Edits to a nanobody modelled against a DUF433 protein

The target, a DUF433 domain-containing protein from a Chloroflexota bacterium: MPSGNQRPEFLTEHPHIIRLQGVHGGRPIVRGTGVSVQTIVALFKQNVSPEQIVEDYDGDLTFAQVYDALSYYYDHPGEIDQYLEENRAALEQGWQPPVSS

The starting nanobody, numbered sequentially rather than by an antibody scheme: QVQLVESGGGSVQAGGSLRLSCAASGQTVSKYNIGWFRQAPGKEREGVAALVIESGTTYYADSVKGRFTVSLDNAKNTVYLQMNSLKPEDTALYYCAALHPLLPGQLGLNAYDYWGQGTQVTVSA

Backbone model:
């Protein structure tokens, strides 16, 4: 499991949510994992239930972590929504499909 | 959890070829969207190529299009980056990264959750 021992951890008011320098550009992640809050929020917005998210991550996430990420989102919706928009815009601006299909 | 290990880097002269491998363990690599990224000394990490697993669609940065190809080998649980016609500008530490397959529109640098440690590619003039 990744730890903050070699990277500075920046805590938030949410006990499972931290930032790590250089990880996801400093965006909030679930502590002790490589999973970002934005990923959990994006899945939730596509109607993937917290139960299914926990199952999809096959033991890498607990319910407490998933719900804490969603709680972070509702405290900081503008922040997370901006990250999701930046991720989507990066696809449209920097990537081209192959010319043949 | 998926763990990613890159290999196949090395030194090559301009015009040469290398094939990088992104070997996955802990999970089947075809369970994820895979991206290739690179970082040259003193520069920001940038996207190189991506494979959207659900559709099979591949994406390439303009600077590598026509020279680099992503492919999947399910039997070896590995994604490859074939790099042809290499240029000194391709010199960088190359990383693979994985993203949940339900998020194909989220392929930017900061979207990927799981990362390998990188493999160095050096292209001499």
């Amino acid at each position: 499991m990744p730890s903050g021992n070699q990277r500075p951890e920046f805590l938030t008011e949410h006990p499972h949510i931290i930032r790590l320098q250089g990880v996801h550009g400093g965006r909030p992640i679930v502590r002790g994992t490589g999973v970002s809050v934005q990923t959990i929020v994006a899945l939730f917005k596509q109607n993937v239930s917290p139960e299914q998210i926990v199952e999809d991550y096959d033991g890498d996430l607990t319910f407490a972590q998933v719900y804490d990420a969603l709680s972070y989102y509702y405290d900081h919706p503008g922040e997370i929504d901006q990250y999701l928009e930046e991720n989507r815009a990066a696809l449209e601006q920097g990537w081209q499909p192959p010319v043949s299909s | 959890q998926v763990q990613l290990v890159e290999s196949g880097g090395g030194s090559v002269q301009a015009g040469g070829s290398l094939r990088l491998s992104c070997a996955a363990s802990g999970q089947t690599v075809s369970k994820y969207n895979i991206g290739w990224f690179r970082q040259a000394p003193g520069k920001e990490r940038e996207g190189v190529a991506a494979l959207v697993i659900e559709s099979g669609t591949t994406y390439y940065a303009d600077s590598v299009k026509g020279r680099f190809t992503v492919s999947l080998d399910n039997a070896k649980n590995t994604v490859y980056l074939q790099m042809n016609s290499l240029k000194p500008e391709d010199t960088a530490l190359y990383y693979c990264a994985a993203l949940h397959p339900l998020l194909p529109g989220q392929l930017g640098l900061n979207a990927y959750d799981y990362w390998g440690q990188g493999t160095q590619v050096t292209v001499s003039a």

The target site includes helical stretches at Gln38 to Gln46, Gln52 to Tyr57 and Leu84 to Gly94, with loop residues such as His24, Ser36 and Trp95. The binder meets it mainly through CDR3, where edits lie unless stated otherwise. All structures are computed, and every statement about binding is a prediction drawn from them, not a measurement.

The first mutant changes Asn110 to Val. The asparagine hydrogen-bonds to the target's Gly25 backbone, lies against His24 and Arg27, and uses its own backbone to bond with His24 and Gln38. The edit is expected to hurt. No reliable placement emerges, perhaps because branched, nonpolar valine suits this polar spot poorly.

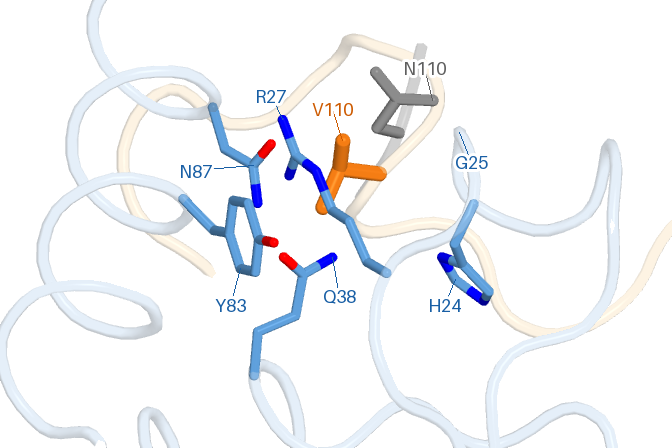
Asn110 to Val, overlaid on the starting pose near target His24, Gly25, Arg27 and Gln38, with the old side chain gray, the new one orange and target residues blue. The close-ups each come from a single predicted structure, whose polar contacts are dashed; some don't hold up in repeat predictions, and the text doesn't count them.

Asp113 to Leu replaces a carboxylate that hydrogen-bonds to the target's His24, Ser36 and Thr39. This is expected to hurt, and the binder's position becomes uncertain. Leucine is similar in size, but its side chain cannot accept hydrogen bonds.

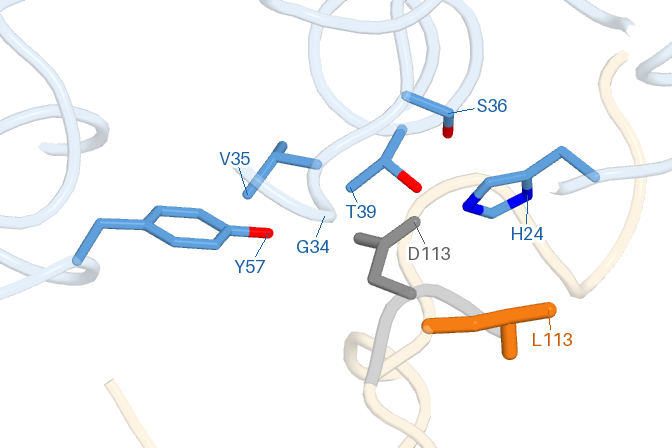
Asp113 to Leu, overlaid on the starting pose near target His24, Ser36 and Thr39.

Asp113 to Pro alters the same three-way contact. It is expected to hurt binding, and again the complex cannot be modelled with confidence. Proline lacks the carboxylate and may also constrain the loop.

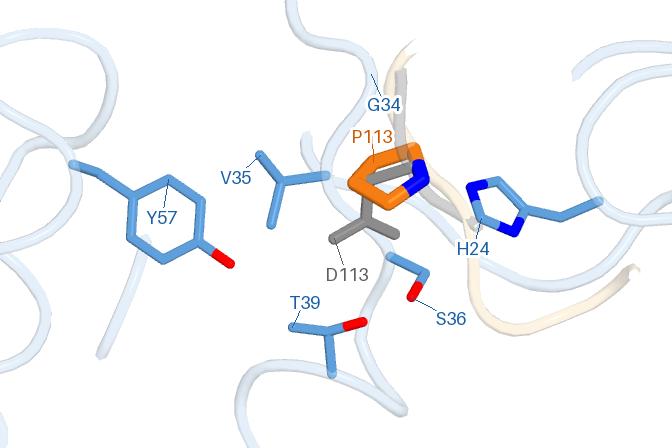
Asp113 to Pro, overlaid on the starting pose near target His24, Ser36 and Thr39.

Pro104 to Thr changes a residue that only grazes the target's Leu91. The edit is expected to help greatly, and this mutant becomes the best design so far. Threonine makes the same faint contact, so contacts do not explain the gain. Removing the proline ring may let the loop settle more favorably.

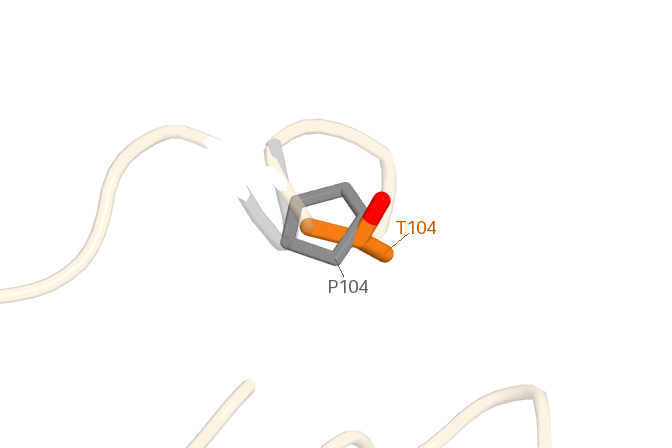
Pro104 to Thr, with no target residue near enough to draw.

The next mutant combines Leu102 to Arg with Gly105 to Ser. The leucine rests against the target's Leu43, while the glycine brushes Asn87, Arg88 and Leu91. Together they are expected to help, and both are carried forward. Arginine lightly contacts target Leu43, Gln46 and Val48, and serine skims Asn87 and Arg88. These slight contacts offer no clear explanation, and neither edit can be credited alone.

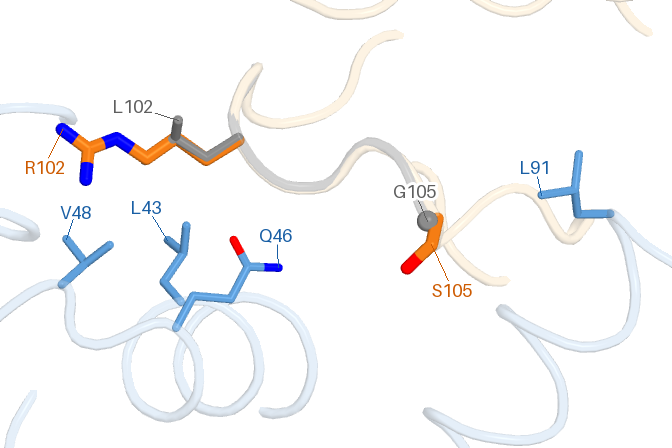
Leu102 to Arg and Gly105 to Ser, with target Leu43, Gln46, Val48 and Leu91.

Asn110 to Asp puts a charge on the residue beside the target's His24, Gly25 and Arg27. Little change in binding is expected, so asparagine stays. Aspartate keeps the backbone bonds and forms a salt bridge with target Arg27, but loses the bond to Gly25. Binder Arg102 also pairs with target Asp56. Given the valine result, a small polar side chain seems to matter more at 110 than charge.

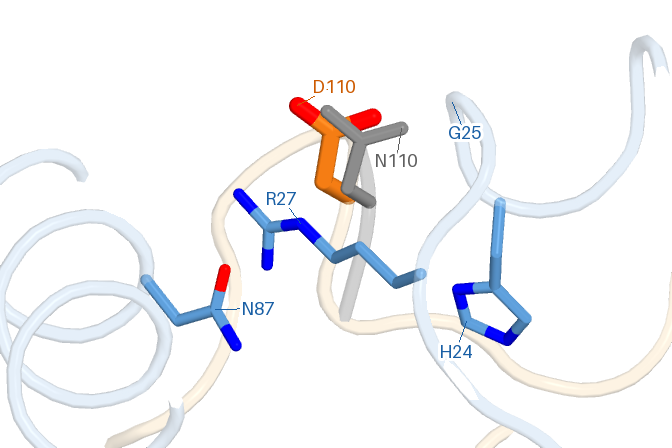
Asn110 to Asp, with target His24, Gly25, Arg27 and Asn87.

Gln106 to Tyr replaces an amide that lies along the target's Leu84 and Asn87, hydrogen-bonding to the former's backbone and to the latter. The swap is expected to hurt. Tyrosine extends its reach to target Ala42 and Arg88 but makes neither bond, suggesting that broader contact does not repay their loss.

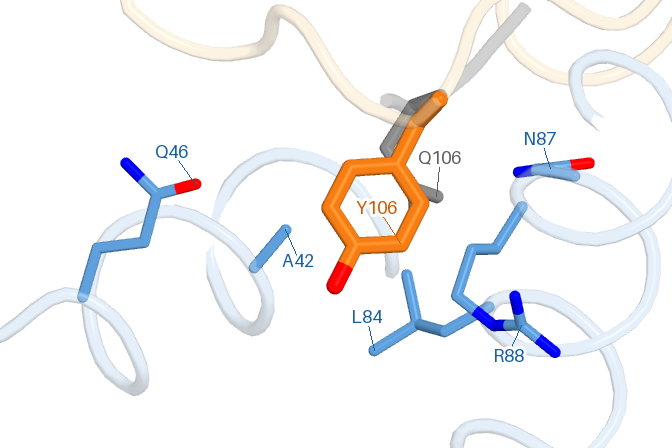
Gln106 to Tyr, with target Ala42, Leu84, Asn87 and Arg88.

Ala50 to Gly, in CDR2, comes with Leu103 to Val. The alanine sits against the target's Trp95, and the leucine against Thr39, Ala42 and Leu43. The pair is expected to hurt. Glycine hardly reaches the tryptophan, and valine loses the threonine. Either loss of packing could be responsible.

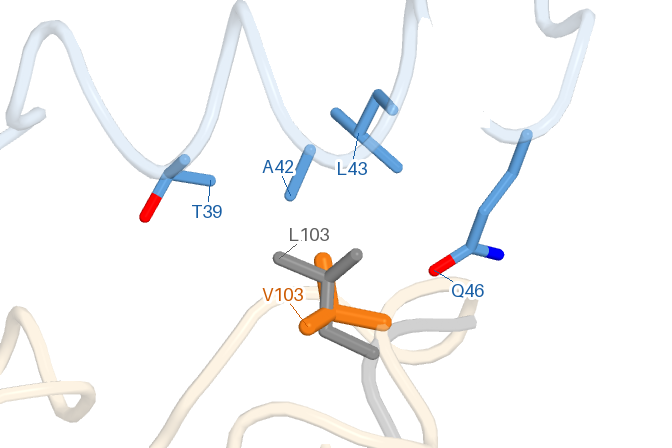
Leu103 to Val, with target Thr39, Ala42, Leu43 and Gln46.

Tyr112 to Phe removes the hydroxyl from a residue in marginal contact with the target's His24. Binding is expected to stay about the same, and tyrosine is retained. Phenylalanine shows a backbone hydrogen bond to that histidine, and the hydroxyl appears dispensable.

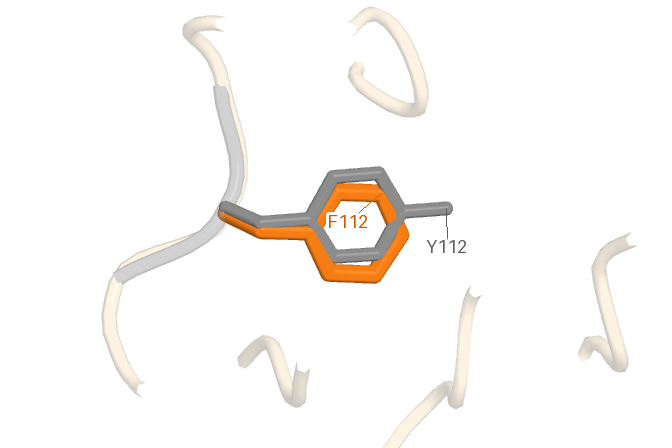
Tyr112 to Phe, with no target residue within drawing range.

Asp113 to Glu adds one carbon to the side chain that bonds with the target's His24, Ser36 and Thr39 and nestles against Val35. The longer acid is expected to hurt. It gives up those contacts to lie against, and hydrogen-bond with, target Tyr57. Charge alone is evidently insufficient, and aspartate's shorter reach probably positions the carboxylate.

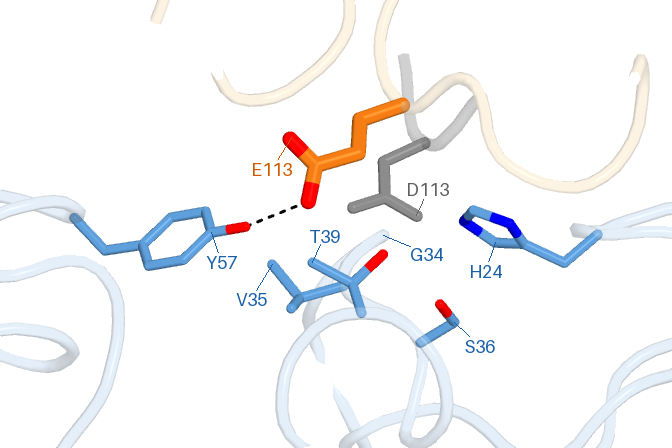
Asp113 to Glu, with target His24, Val35, Ser36, Thr39 and Tyr57.

Ala50 to Arg enlarges the CDR2 residue touching the target's Trp95. This is expected to help, and the edit joins the best design so far. Arginine also rests against the tryptophan, where its long chain and flat, charged end could suit the aromatic ring. The gain may be partly indirect. Binder Arg102 now meets target Gln52 and Asp56, and binder Gln1 meets target Thr33, while binder Tyr59, Leu103 and Gln106 each lose a contact.

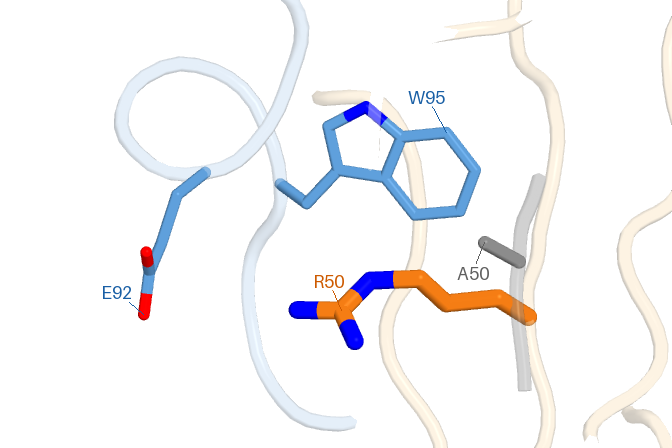
Ala50 to Arg, with target Glu92 and Trp95.

Tyr112 to Ser removes a ring that scarcely contacts the target's His24. The mutant is expected to hurt binding badly. Serine brushes target His24 and Gly34, and contacts shift elsewhere, with binder Arg102 leaving target Leu43 and Gln52. Since phenylalanine is tolerated, the ring may support the shape of CDR3 itself.

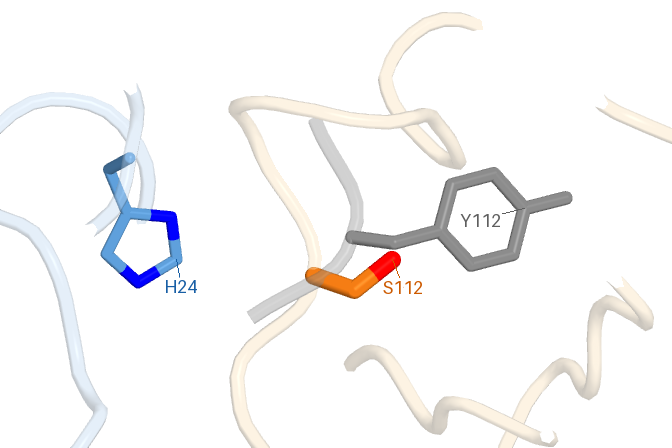
Tyr112 to Ser, with target His24.

Ser105 to Gln is paired with Asp113 to His. The serine skims the target's Asn87 and Arg88, and the aspartate bonds to His24, Ser36 and Thr39. The combination is expected to hurt greatly. Glutamine grazes target Gln46, while histidine leans on Val35 and Tyr57 without any of the aspartate's bonds. The other replacements at 113 make histidine the likelier cause, though this mutant cannot separate the two edits.

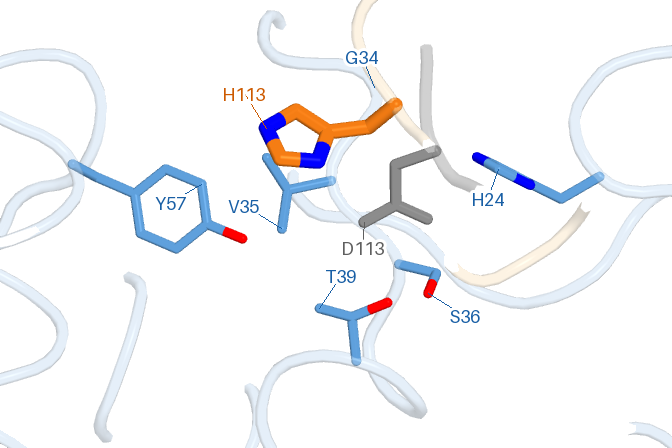
Asp113 to His, with target His24, Val35, Ser36, Thr39 and Tyr57.

His100 to Tyr changes a ring that contacts the target's Leu43, Asp56 and Tyr57 and hydrogen-bonds to Asp56. It is expected to hurt substantially. Tyrosine keeps all these contacts, but nearby binder Arg102 loses its packing against target Leu43, Gln52 and Asp56. The larger ring may crowd the arginine out.

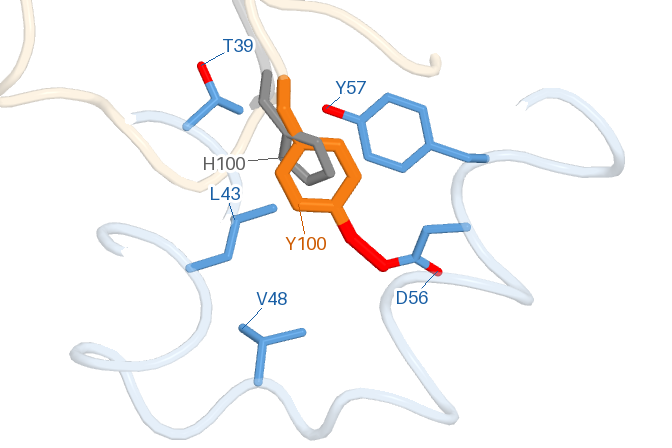
His100 to Tyr, with target Leu43, Asp56 and Tyr57.

Leu103 to Phe enlarges the side chain lying against the target's Ala42 and Leu43. This edit is expected to hurt a great deal. Phenylalanine adds contacts with target Thr39 and Gln46, yet binder Arg102 and Thr104 both lose backbone hydrogen bonds to Gln46. The extra bulk probably pushes the loop away from the helix.

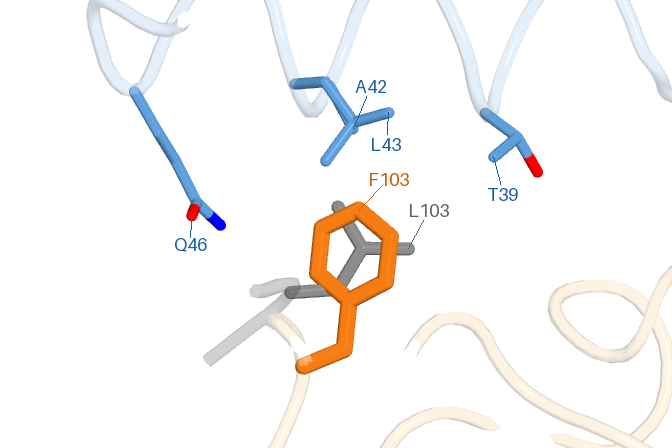
Leu103 to Phe, with target Thr39, Ala42, Leu43 and Gln46.

Arg102 to Tyr replaces a residue that now spans the target's Leu43, Val48 and Gln52, forms a salt bridge with Asp56 and bonds through its backbone to Gln46. The change is expected to hurt severely. Tyrosine retains only the leucine and valine contacts, and binder Thr104 also loses its bond to target Gln46. Arginine likely fits because it offers both a hydrocarbon stem and a positive tip.

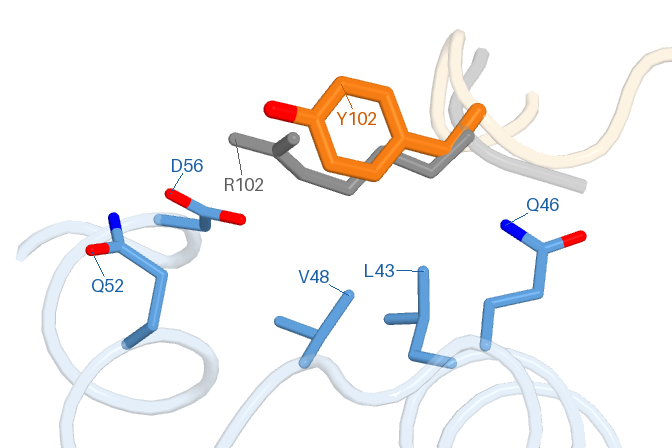
Arg102 to Tyr, with target Leu43, Gln46, Val48, Gln52 and Asp56.

Gly108 to Ser adds a side chain where the binder's backbone hydrogen-bonds to that of the target's Asn87. It is expected to make little difference, and glycine is kept. Serine preserves the bond and adds another, plus packing, with the same asparagine. There seems to be room for it, but the contacts do not explain the lack of gain.

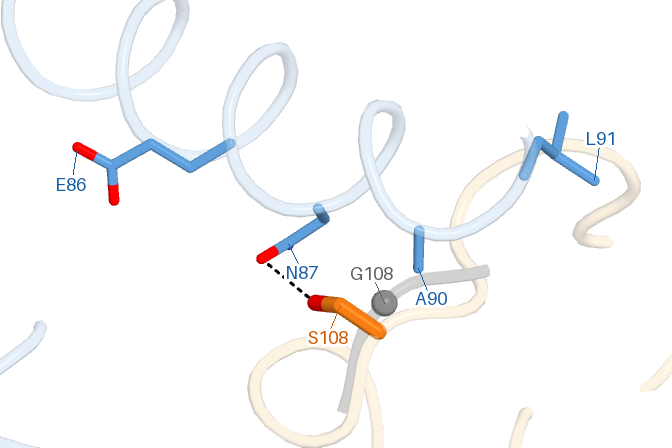
Gly108 to Ser, with target Glu86, Asn87, Ala90 and Leu91.

The best design overall carries Ala50 to Arg, Leu102 to Arg, Pro104 to Thr and Gly105 to Ser. Its interface is confidently modelled, and it is predicted to bind far better than the start.

Its sequence: QVQLVESGGGSVQAGGSLRLSCAASGQTVSKYNIGWFRQAPGKEREGVARLVIESGTTYYADSVKGRFTVSLDNAKNTVYLQMNSLKPEDTALYYCAALHPRLTSQLGLNAYDYWGQGTQVTVSA

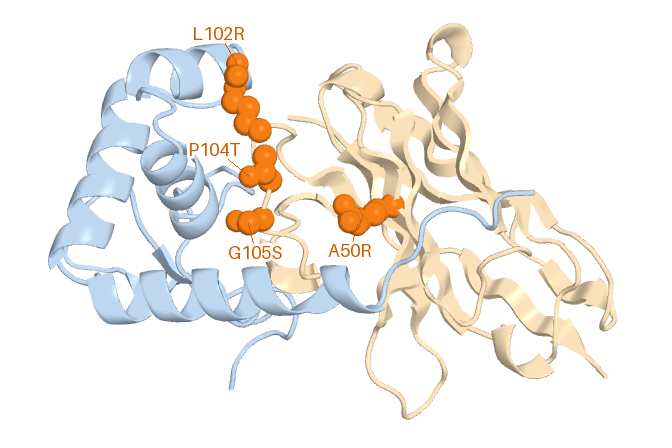
The final complex, with the target pale blue, the binder pale orange and side chains differing from the start as orange spheres.

The predictions favor precisely sized polar anchors on the binder: Asp113 for the target's His24, Ser36 and Thr39, asparagine or aspartate at 110 beside target Arg27, and Gln106 for target Leu84 and Asn87. Around target Leu43 and Asp56, they favor the binder's compact His100, positively charged Arg102 and medium-sized, nonpolar Leu103. They also favor binder Arg50 against target Trp95, threonine over proline at 104, and an aromatic ring at 112. Binder Ser105 is supported only alongside Arg102, and 108 accepts glycine or serine. The models argue against replacing the binder's Asp113, placing valine at 110, shrinking 112 to serine, or putting large aromatic rings at 100, 102, 103 or 106, even where they touch more of the target.